The target is a Fis family transcriptional regulator from Halomonas kenyensis.

Target sequence: MIAKKERGKMERRLSAALTHACEQAKLLLPGFCWLTHEVDYQRFPESLVVTWVFDTHPNLANALKGDGRRQVADLTAEALAAAGLDVGDASRHLDFDSEEACEREHGGNWQRRLRSNSTRH

Starting antibody Fv, numbered sequentially along each chain: VH: QVQLQQSGAELVRPGTSVKMSCKAAGYTFTSARLGWIKQRPGHGLEWIGDINPSYGYTNYNEKFKVKATLTADTSSVTAYMQLSSLTSEDSAIYYCTRDILLIIFYWGQGTLVTVSA VL: DIVMTQSPSSLAMSVGQKVTLSCKSSQSLQLSKDSIYVLAWYQQKPGQSPKMLVYFASLQQSGVPDRFIGSGSGTDFTLTISSVQAEDLADYFCQQFLIFRLTFGAGTKLELK

Modelled complex:
């Protein structure tokens, strides 16, 4: 649980740290496009999910081969730690998606595909 | 709580090498990069480089690429920096740092290296 | 490299006075299209290692007194100490983290009268 008056500070920290991680990840991960987070501060931090969006499913699949999934979990943990948040197991706070899947399933409309409490980075 | 415990002061001769250590505690060693900073009196702070302890990936300031070698041992939760071909210009305090997304959140206490003939 | 220029190089102040320290970068520290600036401020007290006060130009690190206020945008940044205390005697450094080759300003030495 997080106090109501501290929610604004946490959201600013999360947004800055996740945007920074996003820009660094574009340099490291072929096909990576952007990430978003969603959170319900009434169930914090358990509700926090960071979704990593790639251009295509093949590029997403390649990024997660071998140690790739652990690398993304580590990057996510770094971003959350920069915001002052230690979640323990970052893999429980991860999700993955692609522009290709959004185009196919929602006509490219991310507002329809993402939950209303999502923030794109 | 985050702790970075560095090895003790070194008094060494020119032309030799020195290897210093930085033992980490209070966070997951693999969750952050470990950086190294040089501080000489009157010369400010200089970034030497950093290492990702999970994968051994390093970034070096080009000025230090030949001078410094960064390694890490996850089993001992320790990062190392070796400085080679020491000269008087290498006399400094060297800090290890916990770097999260290139942001230096925590600094070790520093290792003083004195290079003296 | 991104050159970080700090001014003044030293400053003497009385307890309770407002202090403003300047840091300028040789290029914009704006991250992408957002109003996020990748700049940090550090305090180094005599005989101690540096301690981070502010990151992302204006976000105060946990445990830092409220009197330390970071601000600025683009290439021009300030650290303001709203009411200087005796324990604020230190060197203050700015640092960019836009690119992996991190660079620091030369520092501002704060002395008490």
């Amino acid at each position: 649980m997080i106090a109501k008056k501290e929610r604004g500070k946490m959201e600013r920290r999360l947004s800055a740290a996740l945007t920074h991680a996003c820009e660094q990840a574009k340099l490291l991960l072929p096909g990576f496009c952007w990430l978003t987070h969603e959170v319900d501060y009434q169930r914090f931090p358990e509700s926090l999910v960071v979704t990593w969006v790639f251009d295509t499913h093949p590029n997403l699949a390649n990024a997660l081969k071998g140690d790739g999934r652990r690398q993304v979990a580590d990057l996510t943990a770094e971003a959350l730690a920069a915001a002052g948040l230690d979640v323990g197991d970052a893999s429980r706070h991860l999700d993955f998606d692609s522009e290709e899947a959004c185009e196919r399933e929602h006509g490219g409309n991310w507002q329809r595909r993402l939950r209303s409490n999502s923030t794109r980075h | 709580q985050v702790q970075l415990q560095q090895s003790g002061a070194e008094l060494v001769r020119p032309g030799t090498s020195v290897k210093m250590s930085c033992k980490a505690a209070g966070y997951t060693f693999t969750s952050a990069r470990l950086g190294w900073i040089k501080q000489r009196p009157g010369h400010g702070l200089e970034w030497i480089g950093d290492i990702n302890p999970s994968y051994g990936y390093t970034n070096y300031n080009e000025k230090f690429k030949v001078k410094a070698t960064l390694t890490a041992d996850t089993s001992s939760v320790t990062a190392y920096m070796q400085l080679s071909s020491l000269t008087s210009e290498d006399s400094a305090i060297y800090y290890c740092t916990r770097d999260i997304l290139l942001i230096i959140f925590y600094w070790g206490q520093g290792t003083l290296v004195t290079v003296s003939a | 490299d991104i050159v970080m220029t700090q001014s003044p190089s030293s400053l003497a102040m009385s307890v309770g006075q407002k202090v403003t320290l300047s840091c300028k970068s040789s290029q914009s520290l704006q991250l992408s299209k957002d109003s996020i600036y990748v700049l940090a401020w550090y305090q180094q007290k005599p005989g101690q290692s540096p301690k981070m006060l502010v990151y992302f130009a204006s976000l105060q690190q946990s445990g830092v007194p409220d009197r330390f206020i970071g601000s600025g945008s683009g290439t021009d940044f300030t650290l303001t100490i709203s009411s200087v205390q005796a324990e604020d005697l230190a060197d203050y450094f700015c640092q960019q983290f836009l690119i992996f080759r991190l660079t620091f300003g030369a520092g501002t030495k704060l002395e008490l009268k």

All structures and outcomes here come from a prediction model, and real binding may differ.

The first design, VH L102K with VL Q60R/F97Y, underperforms the starting antibody by a wide margin in silico. Originally, VL F97 in CDR-L3 rests against target H20, VL Q60 in CDR-L2 makes a backbone hydrogen bond to target R13, and VH L102 in CDR-H3 has no stable contact. The variant cannot be placed reliably. A new arginine near R13 could be repelled, but the mutations' effects cannot be separated.

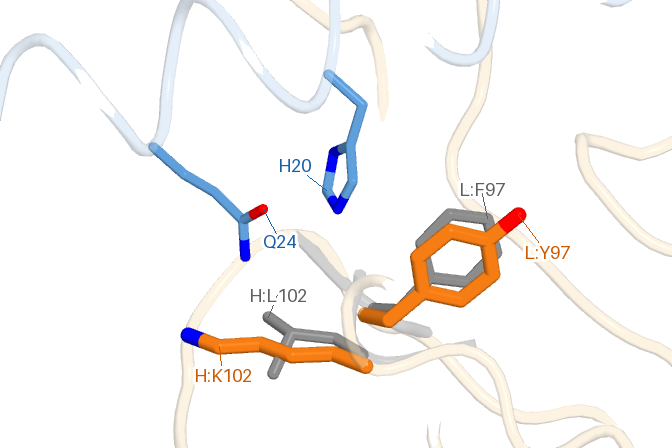
VL F97Y and VH L102K near target H20 and Q24, with old side chains gray, new ones orange and target residues blue. Throughout, dashed lines are the polar contacts of just the one model drawn; some don't hold up in repeat predictions, and the text doesn't count them.

With VH F105N and VL S32G, the modelled interface deteriorates sharply. VH F105 in CDR-H3 had covered target A82, and VL S32 in CDR-L1 had leaned on target E23. No dependable binding position remains. Glycine may loosen the loop while asparagine removes a greasy contact, though neither is tested alone.

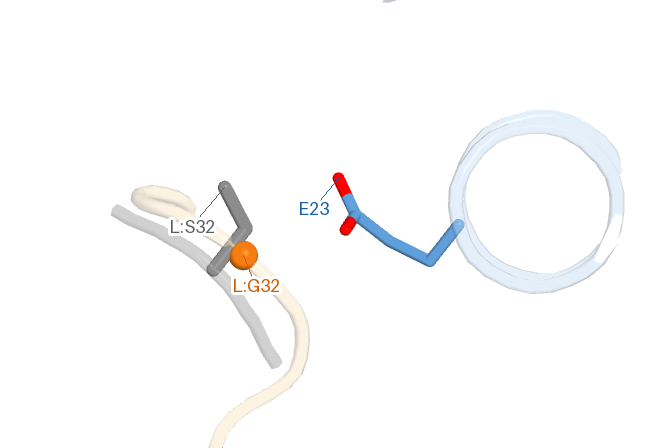
VL S32G beside target E23.

VH L101P with VL D34N also does far worse in silico. VH L101 in CDR-H3 nestles among target A21, E78, A79 and A82 and hydrogen-bonds to H20 through its backbone, whereas VL D34 in CDR-L1 only grazes target T19. The model finds no convincing complex. Proline lacks both leucine's reach and a backbone NH, making it the likelier culprit.

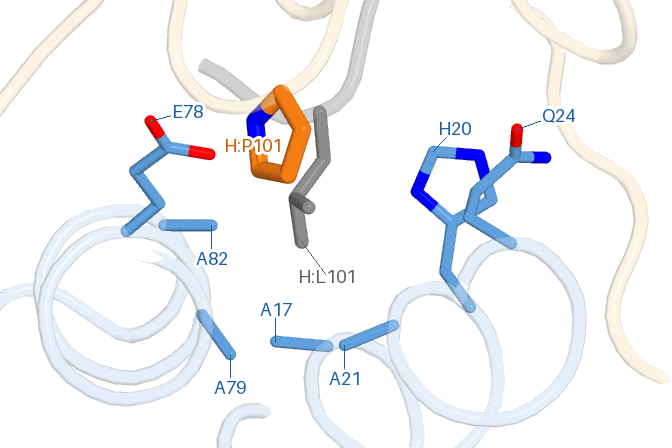
VH L101P among target A17, H20, A21, Q24, E78, A79 and A82.

VH S31N leaves the modelled interface about level. This CDR-H1 residue trades a faint contact with target E78 for an equally faint one with D74. The starting antibody remains the current lead.

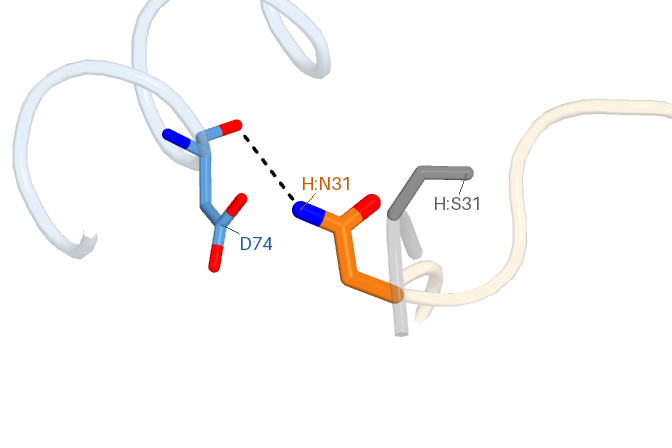
VH S31N next to target D74.

Next, VH I100P outperforms the start in silico and becomes the current lead. Proline keeps isoleucine's contacts with target E78, A81 and A82, so the benefit may come from stiffening CDR-H3. Its neighbor VH L101 now reaches target A17, and VH T28 gains a backbone hydrogen bond to target D86. VH Y55 picks up target R70 but loses its hydrogen bond to D74, and the VL Q60 bond to target R13 also goes.

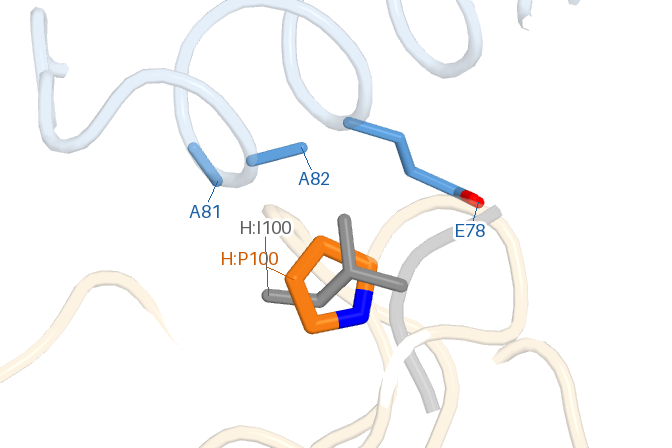
VH I100P against target E78, A81 and A82.

Adding VH T28I/A32F in CDR-H1 makes the modelled interface deteriorate. Alanine hardly reached target E78, while phenylalanine spreads across A77, E78 and A81. However, VH I28 exchanges threonine's hydrogen bonds to target D86 for contact with G88. VH P100 also loses target A82, and VH L101 its backbone bond to target E78. These losses may outweigh the added packing.

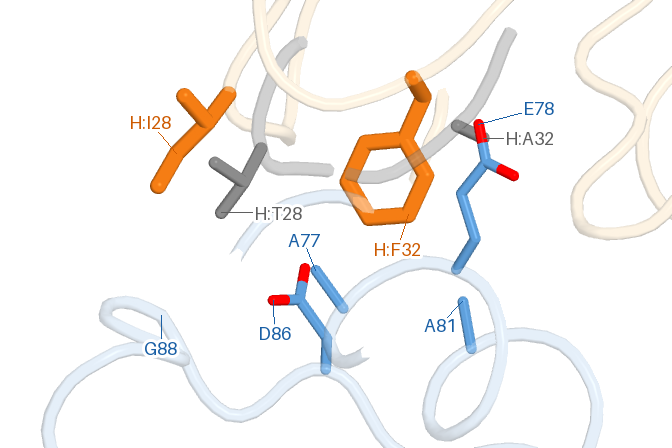
VH A32F and T28I with target A77, E78, A81, D86 and G88.

VH R98I/L101N, both in CDR-H3, badly underperforms the current lead in silico. The antibody adopts a different position, with VH N101 bonding to the backbone of target L64 and G66. VH R98 had only skimmed target A81, and isoleucine makes no lasting contact. A polar amide probably suits leucine's alanine-lined pocket poorly, although the arginine's removal could contribute.

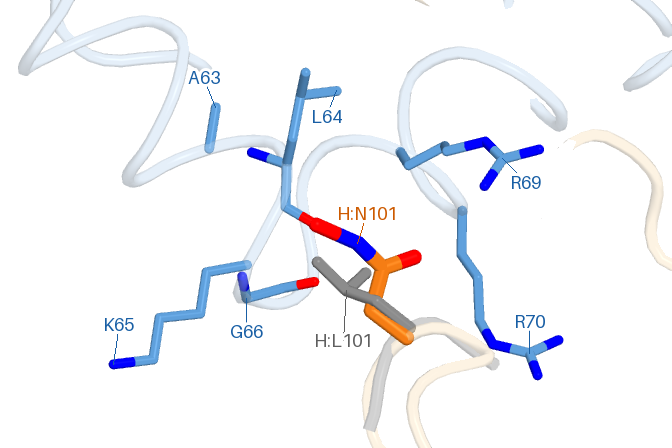
VH L101N near target A63, L64, K65, G66, R69 and R70, with the old binder laid onto the new pose.

The modelled interface deteriorates steeply with VL Y55D/F56I. Framework residue VL Y55 had hydrogen-bonded to the backbone of target A82, and VL F56 in CDR-L2 had lain across target A16, A17 and H20. The variant has no trustworthy placement. Aspartate is probably too short to replace the tyrosine, and isoleucine lacks a flat ring to cover the helix.

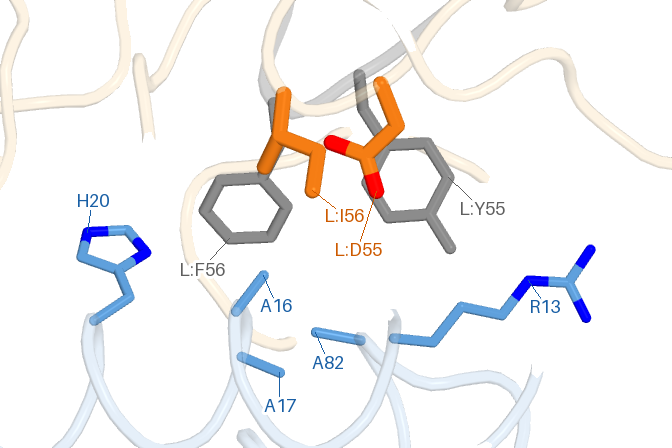
VL F56I and Y55D near target R13, A16, A17, H20 and A82, with the variant laid onto the earlier design's pose.

VH Y57H/L101S falls far behind the current lead in silico. VH Y57 in CDR-H2 had only brushed target D67, but the leucine was filling its pocket. Neither replacement holds a contact, the antibody shifts, and VH P100 loses target E78. Serine is likely too small and polar to anchor the loop.

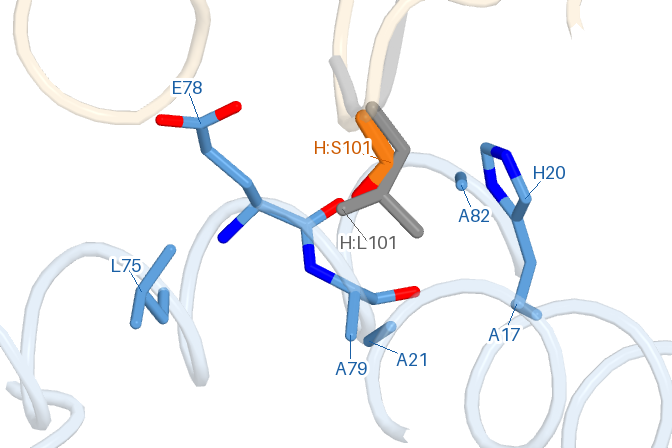
VH L101S with target A17, H20, A21, L75, E78, A79 and A82.

With VH A32F/S54R/D99V, the modelled interface improves, and this design becomes the current lead. VH F32 again covers target A77, E78 and A81. In CDR-H2, serine barely reached target R70 and D74, whereas VH R54 forms a salt bridge with D74 and lies against R70 despite their like charges. VH V99 in CDR-H3 makes no stable contact, but it removes an acid from beside target E78.

Elsewhere, VH S31 gains a hydrogen bond to target D74, and a salt bridge from VH R98 to target D86 replaces the VH T28 bonds. A better charge match with this acidic face is a plausible explanation, though no single mutation can take the credit.

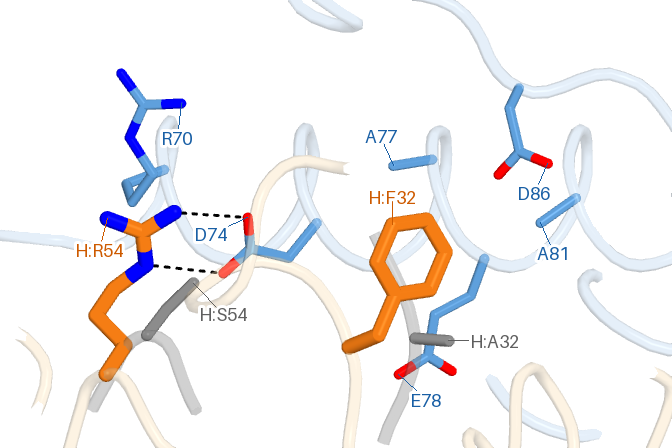
VH A32F and S54R with target R70, D74, A77, E78, A81 and D86.

VL D34H makes no appreciable difference in silico and is not kept. Histidine contacts target T19 more fully and hydrogen-bonds to E23. Meanwhile, VH L101 and VL V38 lose interactions with target H20, and VL I36 loses target A16, so gains and losses may cancel.

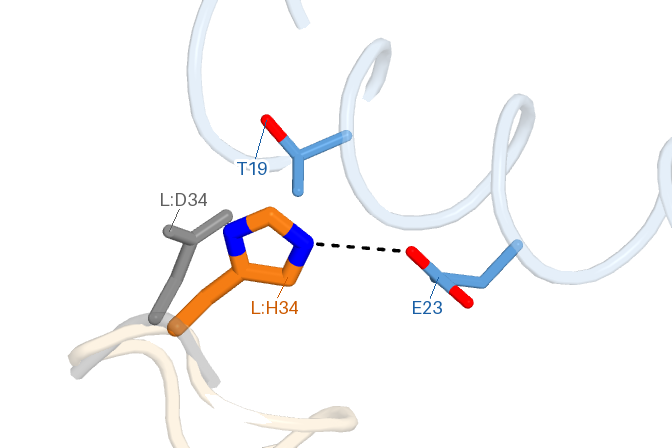
VL D34H beside target T19 and E23.

VL S32P/L98H outperforms the current lead in silico and takes its place. Proline preserves serine's contact with target E23, while the CDR-L3 histidine swaps a glancing contact with target Q24 for one with H20. VL L31 loses target E23, but VL K33 now touches target H121 and bonds to its backbone, despite lying near positively charged R120. Proline may help by setting the shape of CDR-L1.

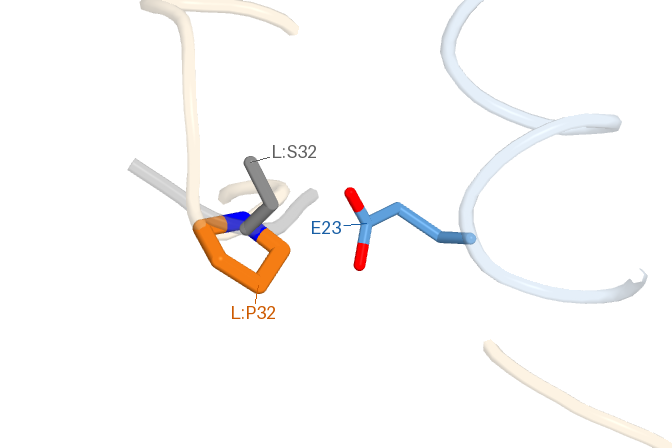
VL S32P against target E23.

VH T28I/S31T with VL D34H performs on a par with the current lead in silico, so nothing is carried forward. VH I28 sits more snugly against target G88, and VL H34 against target T19. VH T31 touches target D74 without serine's hydrogen bond, and VL K33 loses target H121. With VH T28 no longer bonding to target D86, replacing it may cost less than before.

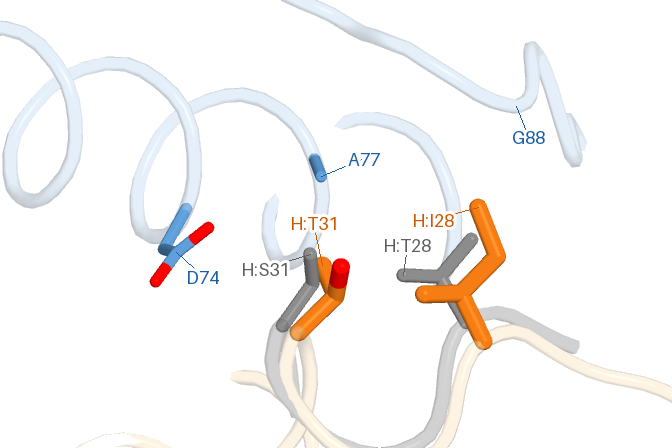
VH S31T and T28I near target D74, A77 and G88.

The modelled interface holds steady with VH T30I/F105N, and the current lead stays. In CDR-H1, VH position 30 just grazes target D74 either way. VH F105N gives up contact with target A82, as does VH L101, while VH Y55 gains a hydrogen bond to target D67 and VL I99 reaches target E23. The phenylalanine thus looks dispensable in this background.

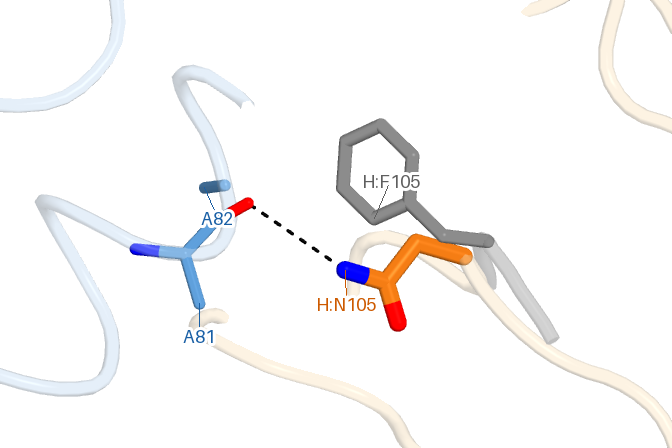
VH F105N near target A81 and A82.

VH Y55N with VL H98L underperforms in silico. The CDR-H2 tyrosine had rested on target D67 and Q71, which the shorter asparagine fails to hold. The restored VL L98 makes a backbone hydrogen bond to target Q24, but VL L59 loses target R12 and VL F100 loses target L28. Either mutation could be responsible.

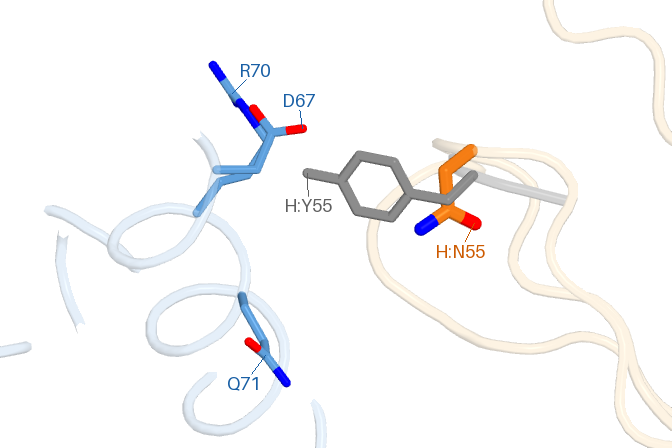
VH Y55N with target D67, R70 and Q71.

The best design overall carries VH A32F/S54R/D99V/I100P and VL S32P/L98H. It far outperforms the start in silico, and its interface is predicted with confidence.

Final design: VH: QVQLQQSGAELVRPGTSVKMSCKAAGYTFTSFRLGWIKQRPGHGLEWIGDINPRYGYTNYNEKFKVKATLTADTSSVTAYMQLSSLTSEDSAIYYCTRVPLLIIFYWGQGTLVTVSA VL: DIVMTQSPSSLAMSVGQKVTLSCKSSQSLQLPKDSIYVLAWYQQKPGQSPKMLVYFASLQQSGVPDRFIGSGSGTDFTLTISSVQAEDLADYFCQQFHIFRLTFGAGTKLELK

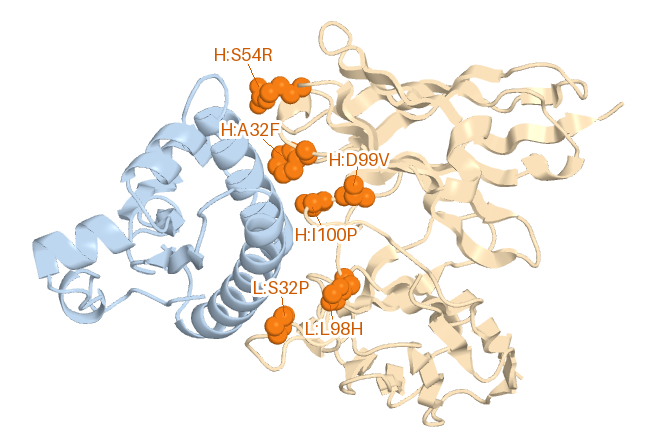
The whole final complex, with the target pale blue, the binder pale orange and side chains that differ from the start as orange spheres.

Against this target, the predictions favor hydrophobic side chains on the alanine-rich helices. VH L101 fills the pocket lined by target H20, A21, E78, A79 and A82, and VH F32 and P100 cover the adjoining surface at E78 and A81. The aromatic VL F56 and F97 meet target H20, while VH Y55 reaches target D67 and Q71. Around this core, the favored designs pair VH R54 and R98 with target D74 and D86, and carry prolines at VH 100 and VL 32 that may steady the loops.

The predictions argue against proline or small polar residues at VH 101, and against shrinking the VL Y55/F56 pair or VH Y55, although each was tested alongside other mutations. Changes at VH 30, 31 and 105 and VL 34 can be tolerated, but show no predicted gain.